# Substitutions in a minibinder against ExsC

The target is ExsC, the transcriptional anti-antiactivator of *Pseudomonas aeruginosa*.

Target sequence: MDLTSKVNRLLAEFAGRIGLPSLSLDEEGMASLLFDEQVGVTLLLLAERERLLLEADVAGIDVLGEGIFRQLASFNRHWHRFDLHFGFDELTGKVQLYAQILAAQLTLECFEATLANLLDHAEFWQRLLPCDSDREAVAAVGMRV

Starting binder sequence: VSEEDEEEELRREVERKIAAASSAEETFEAQRQILEIFEEESDDDDRLERLRRILLEFMAALA

Here is the predicted structure of the unmutated complex.
Amino acid sequence: MDLTSKVNRLLAEFAGRIGLPSLSLDEEGMASLLFDEQVGVTLLLLAERERLLLEADVAGIDVLGEGIFRQLASFNRHWHRFDLHFGFDELTGKVQLYAQILAAQLTLECFEATLANLLDHAEFWQRLLPCDSDREAVAAVGMRV
Amino acid sequence: VSEEDEEEELRREVERKIAAASSAEETFEAQRQILEIFEEESDDDDRLERLRRILLEFMAALA
Repeated sequence: MDLTSKVNRLLAEFAGRIGLPSLSLDEEGMASLLFDEQVGVTLLLLAERERLLLEADVAGIDVLGEGIFRQLASFNRHWHRFDLHFGFDELTGKVQLYAQILAAQLTLECFEATLANLLDHAEFWQRLLPCDSDREAVAAVGMRV
Repeated sequence: VSEEDEEEELRREVERKIAAASSAEETFEAQRQILEIFEEESDDDDRLERLRRILLEFMAALA
């Protein structure tokens, strides 16, 4: 069974457990989910690297101060503590938190545990990092500067 | 009286709660609980922002 078919079987089983009618990879190897109307997660199959990438949206790049970027890089230095690391997607303007699952280790249990860990951390970081609405309100008032 | 004294007290409170944790996961959970309490109880946006900076420093320094 090829890797795409394996992942699509896993995603169909996962969808059934959480009450979704269906979930599968598109032609680009991607699928998107929104948890609790708050945390967007993109699944990306890296077939050539034999792994599934889970990408959680955390913040906008434009709202981060200079020191925050350095602190996120410092977190990445210790990525192994949670098996998570940050990335900055300049095309979408988003700060994302990433988890990976090797194809050889890909089971429904591993996927669910990895996703739960990712969601817990992403929700925390969304609350910890600055948000656009607060900065836009401050910027509108600060225009009188 | 001093904002530096208030920030140092807040930092010590965070350190005490984190020091009780025996794993990275427990440290993460302690920080999440601290933030939840402050968000529910605080109407002081400056104090909440100082907490966020302190928590970010601790998460960045986790080894």

All structures and outcomes described here are computed predictions, not experimental measurements.

## Contacts along the target's Asp120–Leu128 stretch

Mutant 1 has tyrosine in place of the binder's Arg32 and Glu39, phenylalanine in place of Arg52 and histidine in place of Ala60. Judged against the starting design, the first incumbent, it shows greatly diminished predicted binding. It gives up salt bridges to target Asp120 and Arg127 and a hydrogen bond to the Arg127 backbone. These losses may explain why it has no reliable pose.

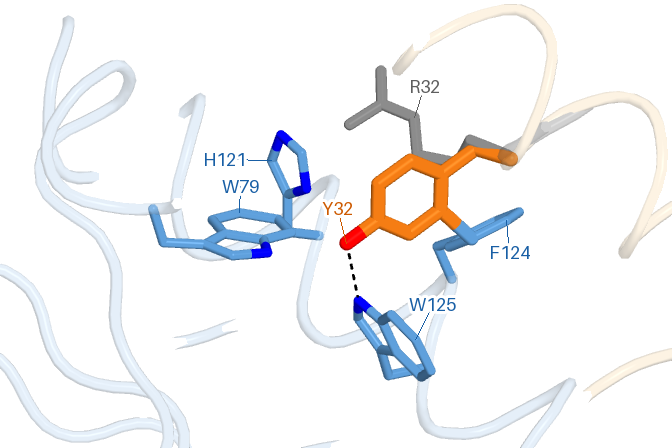
Tyrosine in place of Arg32 near target Trp79, His121, Phe124 and Trp125, with the old side chain gray, the new orange and target residues blue. Only one of the repeated predictions is pictured each time, with dashes for its possible hydrogen bonds; a bond that most other predictions lack is treated as absent in the text.

When lysine goes in place of Arg32 and Arg52, valine in place of Ser42 and isoleucine in place of Leu56, predicted affinity holds, and the incumbent stays. Both lysines preserve the arginines' charge and contacts, and Lys52 adds a salt bridge to target Glu136.

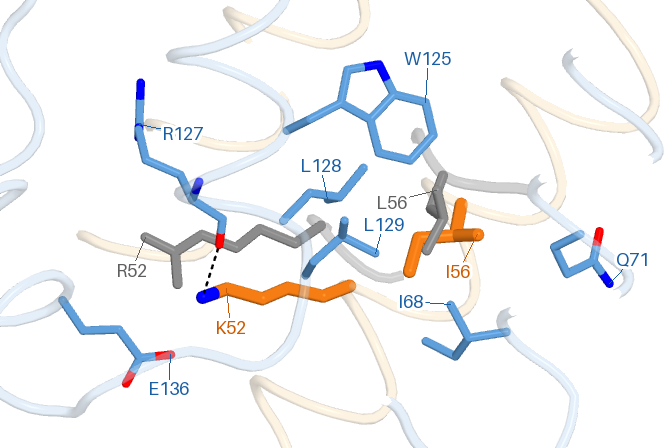
Isoleucine at 56 and lysine at 52, near target Gln71, Trp125, Arg127, Leu128 and Glu136.

Histidine in place of Phe28, tryptophan in place of Gln31 and isoleucine in place of Leu56 and Met59 give a predicted binder far poorer than the incumbent. Phe28, Gln31 and Met59 all originally rest against target Phe124. Reshaping them together may spoil that fit, although the new pose is uncertain.

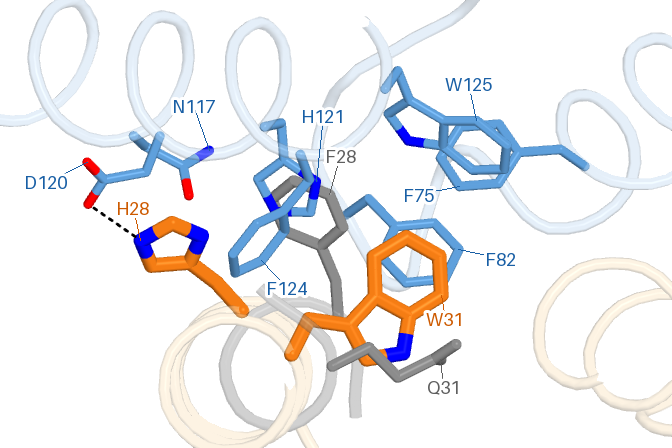
Histidine at 28 and tryptophan at 31, near target Phe82, His121 and Phe124.

The lone substitution of isoleucine in place of Leu56 enhances predicted affinity and is carried forward. The β-branched side chain stays against target Gln71, Trp125 and Leu128 but leaves Ile68, while binder Gln31 eases away from target Phe124. These contacts do not explain the gain.

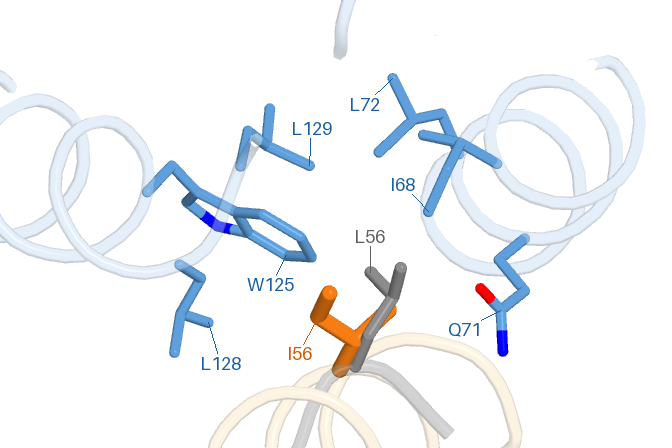
Isoleucine in place of Leu56, near target Ile68, Gln71, Trp125 and Leu128.

## The aromatic patch and its edges

Once tyrosine is introduced in place of Glu25, arginine in place of Phe28 and glutamine in place of Ile56, the modelled interaction weakens sharply. No dependable pose emerges. Phe28 and Ile56 cover largely nonpolar target surface in the incumbent, where charged or polar groups are probably costly to bury.

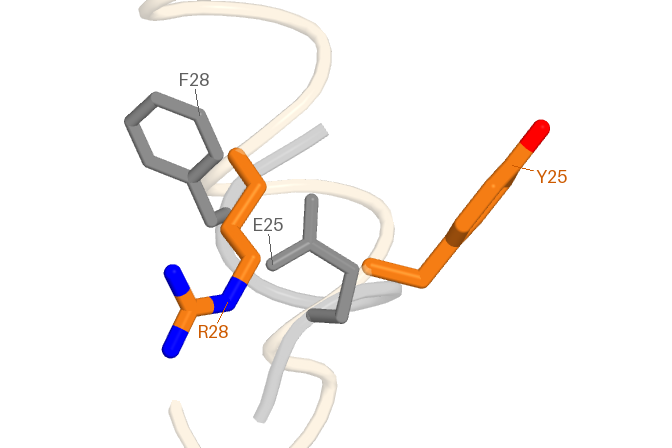
Arginine in place of Phe28 and tyrosine in place of Glu25.

The mutant with leucine in place of Glu25, phenylalanine in place of Arg52 and tryptophan in place of Leu62, modelled with the target, is seemingly a much weaker binder. Its placement is unresolved. As in mutant 1, phenylalanine cannot supply the side-chain hydrogen bond to the target's Arg127 backbone, but neither mutant isolates that loss.

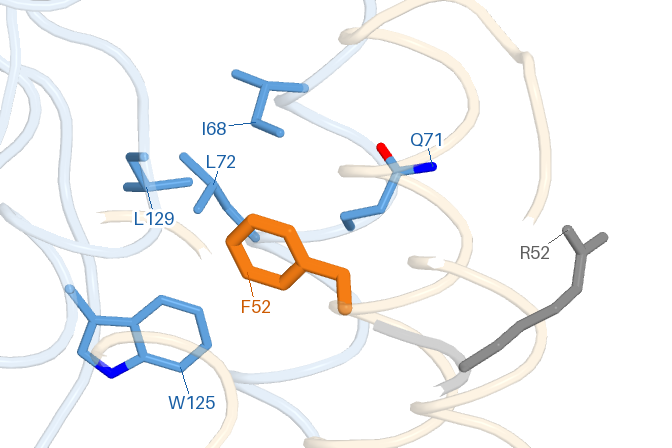
Phenylalanine in place of Arg52, near target Ile68, Gln71 and Trp125.

Judged against the incumbent, tyrosine in place of Phe28 confers slightly diminished predicted binding. The ring keeps target Phe82, His121 and Phe124 as partners, and the residue gains a hydrogen bond to the Asp120 backbone. However, binder Leu55 loses target Phe124 and binder Met59 loses target Phe82, perhaps outweighing the new bond.

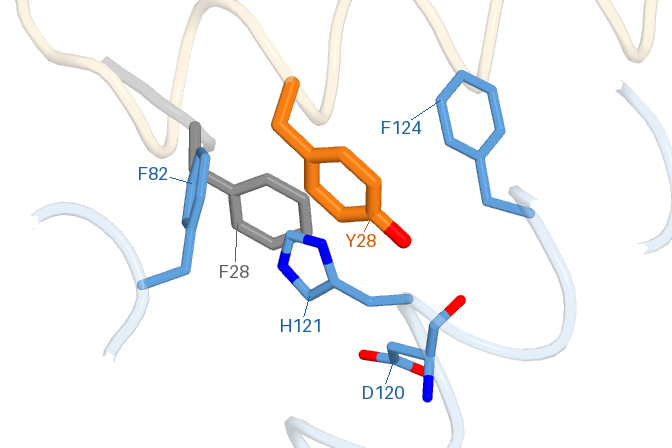
Tyrosine in place of Phe28, near target Phe82, Asp120, His121 and Phe124.

When lysine goes in place of Leu35, predicted affinity falls steeply, and the binder cannot be placed with confidence. Leucine lies against target Phe124 and Arg127, so lysine would presumably bring positive charge into a nonpolar contact beside another positive residue.

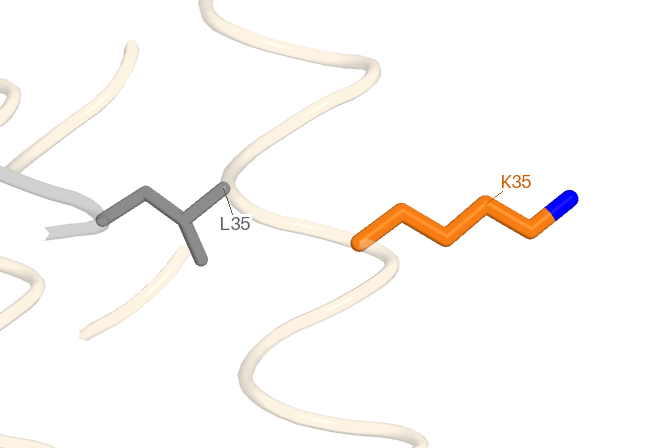
Lysine in place of the binder's Leu35.

Isoleucine in place of Ala24, glutamine in place of Glu39, phenylalanine in place of Ile56 and serine in place of Glu57 are expected to make a far poorer binder. The pose is doubtful. Possible causes include losing Glu39's salt bridge to target Arg127 and crowding at binder positions 24 and 56, which already touch the target.

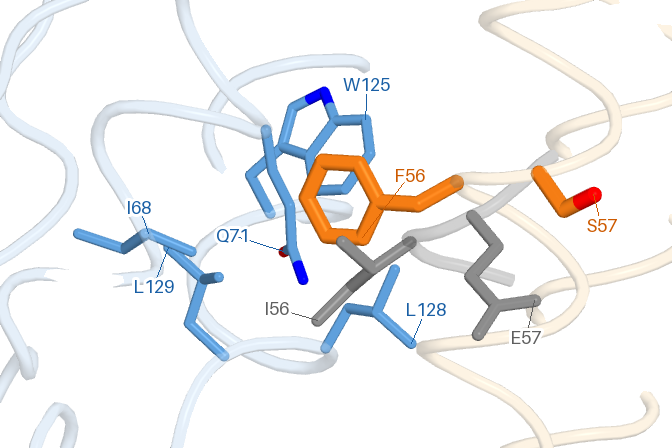
Phenylalanine at 56 and serine at 57, near target Gln71, Trp125 and Leu128.

The substitutions of glutamate in place of Asp5, glutamine in place of Glu25 and proline in place of Asp45 are together neutral for predicted affinity and are not kept. Positions 5 and 45 make no lasting target contact before or after, and position 25 only grazes the surface.

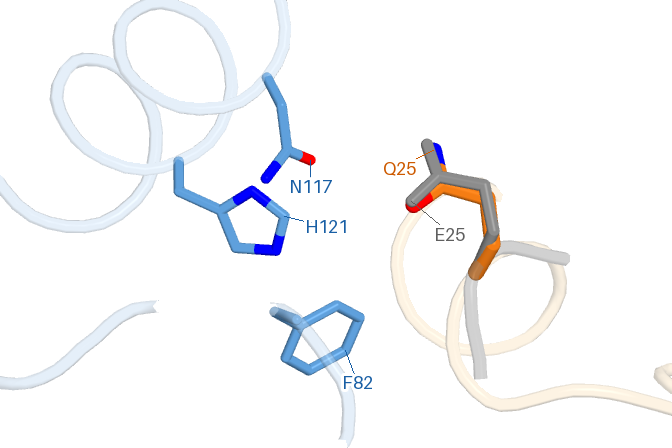
Glutamine in place of Glu25, near target Phe82, Asn117 and His121.

## The flanks around target Arg81 and Arg127

Once tyrosine is introduced in place of Phe28, aspartate in place of Glu36 and isoleucine in place of Leu62, the modelled interaction strengthens slightly, and all three are kept. Tyr28 again bonds to the target's Asp120 backbone, Asp36 retains the salt bridge to target Arg127, and the Ile62 backbone gains a hydrogen bond to target Arg81. Binder Arg32 also pairs with target Glu123. Since Tyr28 alone is slightly unfavorable, the benefit probably depends on one or both companions.

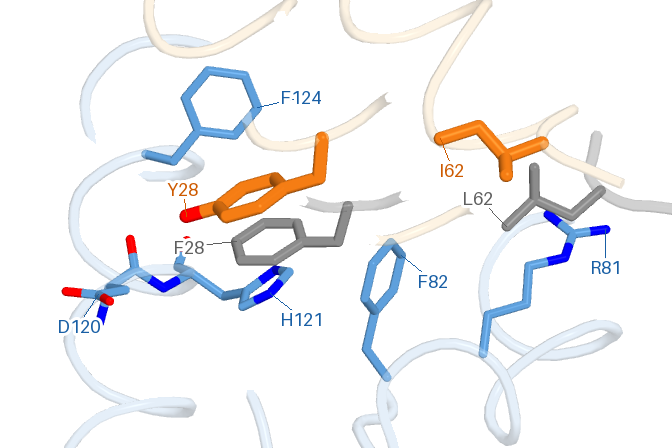
Tyrosine at 28 and isoleucine at 62, near target Arg81, Phe82, Asp120 and Phe124.

The mutant with tryptophan in place of Ala61, modelled in complex, seems no different as a binder and is set aside. Alanine makes no stable contact, and even the large indole only brushes target Ser74 and Arg81.

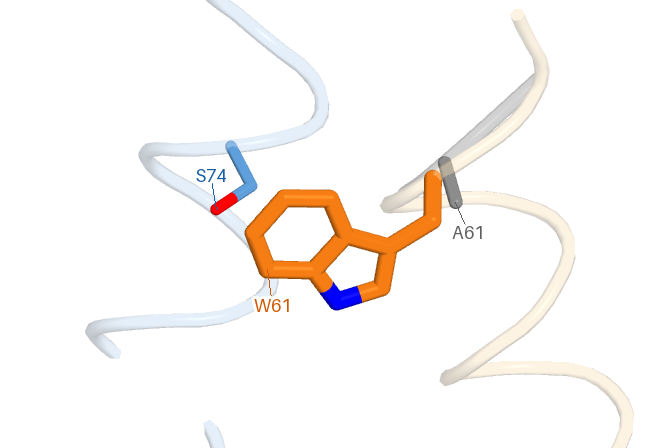
Tryptophan in place of Ala61, near target Ser74.

Judged against the incumbent, leucine in place of Arg53 confers no appreciable change in predicted binding and is not retained. Leucine reaches target Ile68 where arginine has no regular partner, but this contact may be too peripheral to matter.

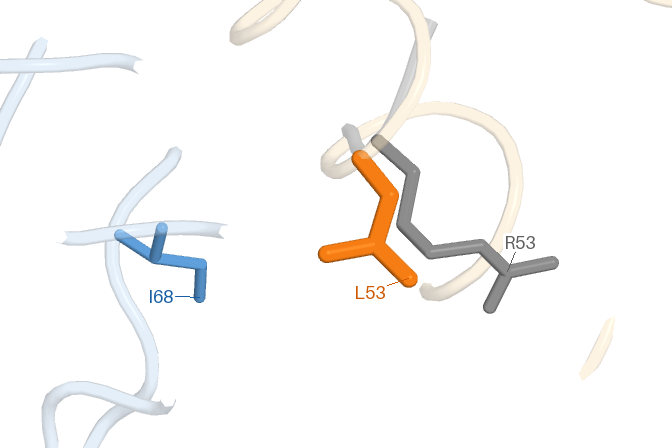
Leucine in place of Arg53, near target Ile68.

When tyrosine goes in place of Asp36, predicted affinity falls. The ring leans on target Arg127 but cannot form aspartate's salt bridge, and binder Arg32 loses its bonds to target Glu123 and the Asp120 backbone. Charge pairing appears more useful here than bulk.

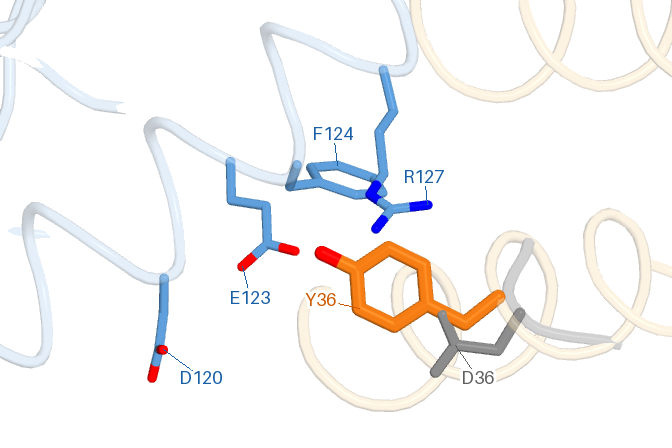
Tyrosine in place of Asp36, near target Asp120, Glu123, Phe124 and Arg127.

Threonine in place of Ser23, leucine in place of Gln31 and lysine in place of Arg32 and Arg52 give a better predicted binder, which becomes the incumbent. Lys32 forms a salt bridge with target Asp120 and avoids arginine's close approach to target Arg127. Lys52 preserves the earlier contacts, while Thr23 and Leu31 make little or none. Reduced repulsion is plausible but unproven, as both lysines also occur in the neutral mutant 2.

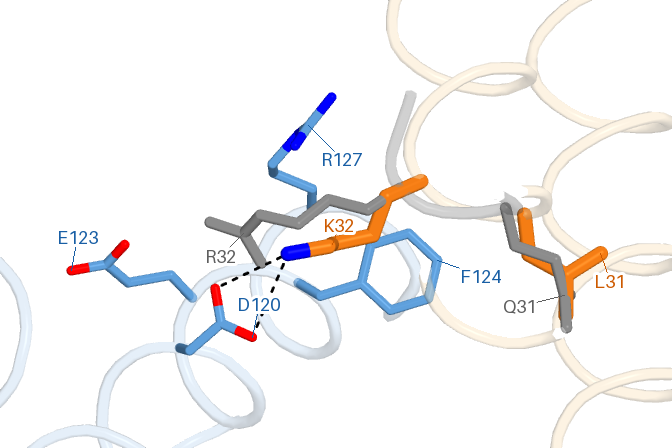
Lysine at 32 and leucine at 31, near target Asp120, Glu123, Phe124 and Arg127.

## The scaffold behind the interface

The substitutions of proline in place of Val1 and Glu3, glutamine in place of Glu6 and threonine in place of Ile18 greatly reduce predicted affinity. None of the original residues steadily touches the target, yet the pose becomes unreliable. Pro3 or the more polar Thr18 may unsettle the binder's first helix.

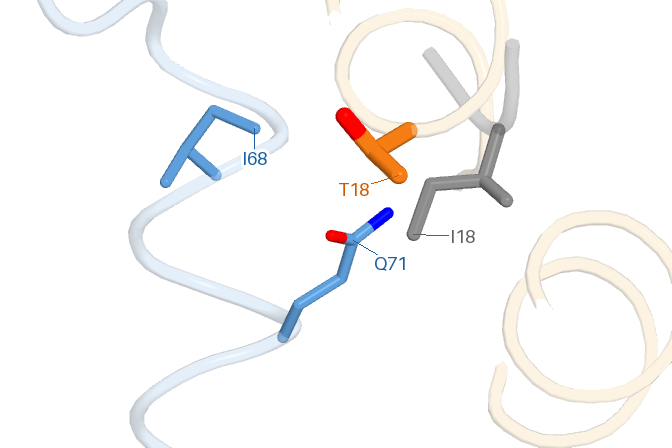
Threonine in place of Ile18, near target Ile68 and Gln71.

Once glutamate is introduced in place of Phe58, the modelled interaction weakens. Neither side chain has a lasting target partner, so the contacts offer no explanation. Phenylalanine may help support the binder's own fold.

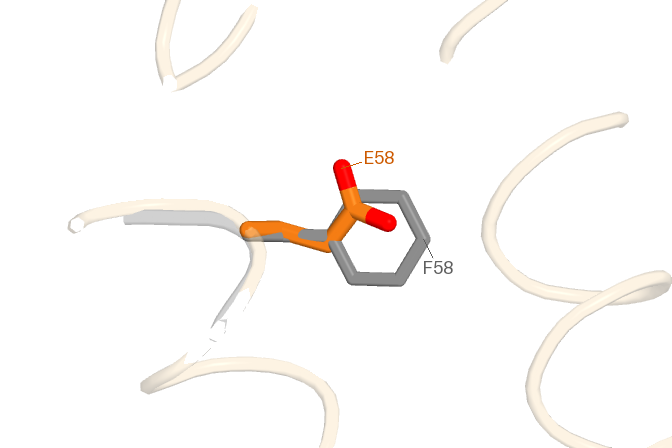
Glutamate in place of the binder's Phe58.

## The whole interface

Mutant 15 is the best design overall, with far better predicted binding than the start. It carries Thr23, Tyr28, Leu31, Lys32, Asp36, Lys52, Ile56 and Ile62.

Final binder sequence: VSEEDEEEELRREVERKIAAASTAEETYEALKQILDIFEEESDDDDRLERLKRILIEFMAAIA

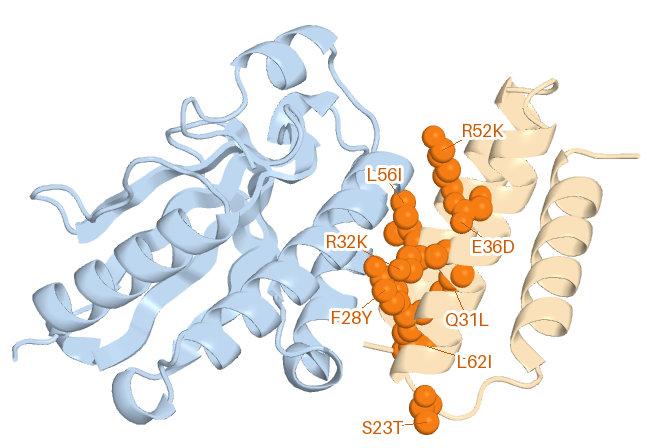
The final complex, with the target pale blue, the binder pale orange and side chains that differ from the start as orange spheres.

The predictions favor a nonpolar face on the binder's second and third helices, covering target Phe82, Phe124, Trp125 and Leu128. That face has an aromatic ring at 28, leucine at 35 and isoleucine at 56, supported by Leu55 and Met59. Around it, they favor acidic residues at 36 and 39 for target Arg127, a basic residue at 32 for target Asp120, and lysine or arginine at 52 to bond with the target's Arg127 backbone.

They disfavor lysine at binder position 35, tyrosine at 36 and glutamate at 58, as well as combinations that make the central face polar or much bulkier. Extra hydrophobic bulk at 53 or 61 brings no predicted benefit, and a position that makes no target contact is not necessarily safe to change.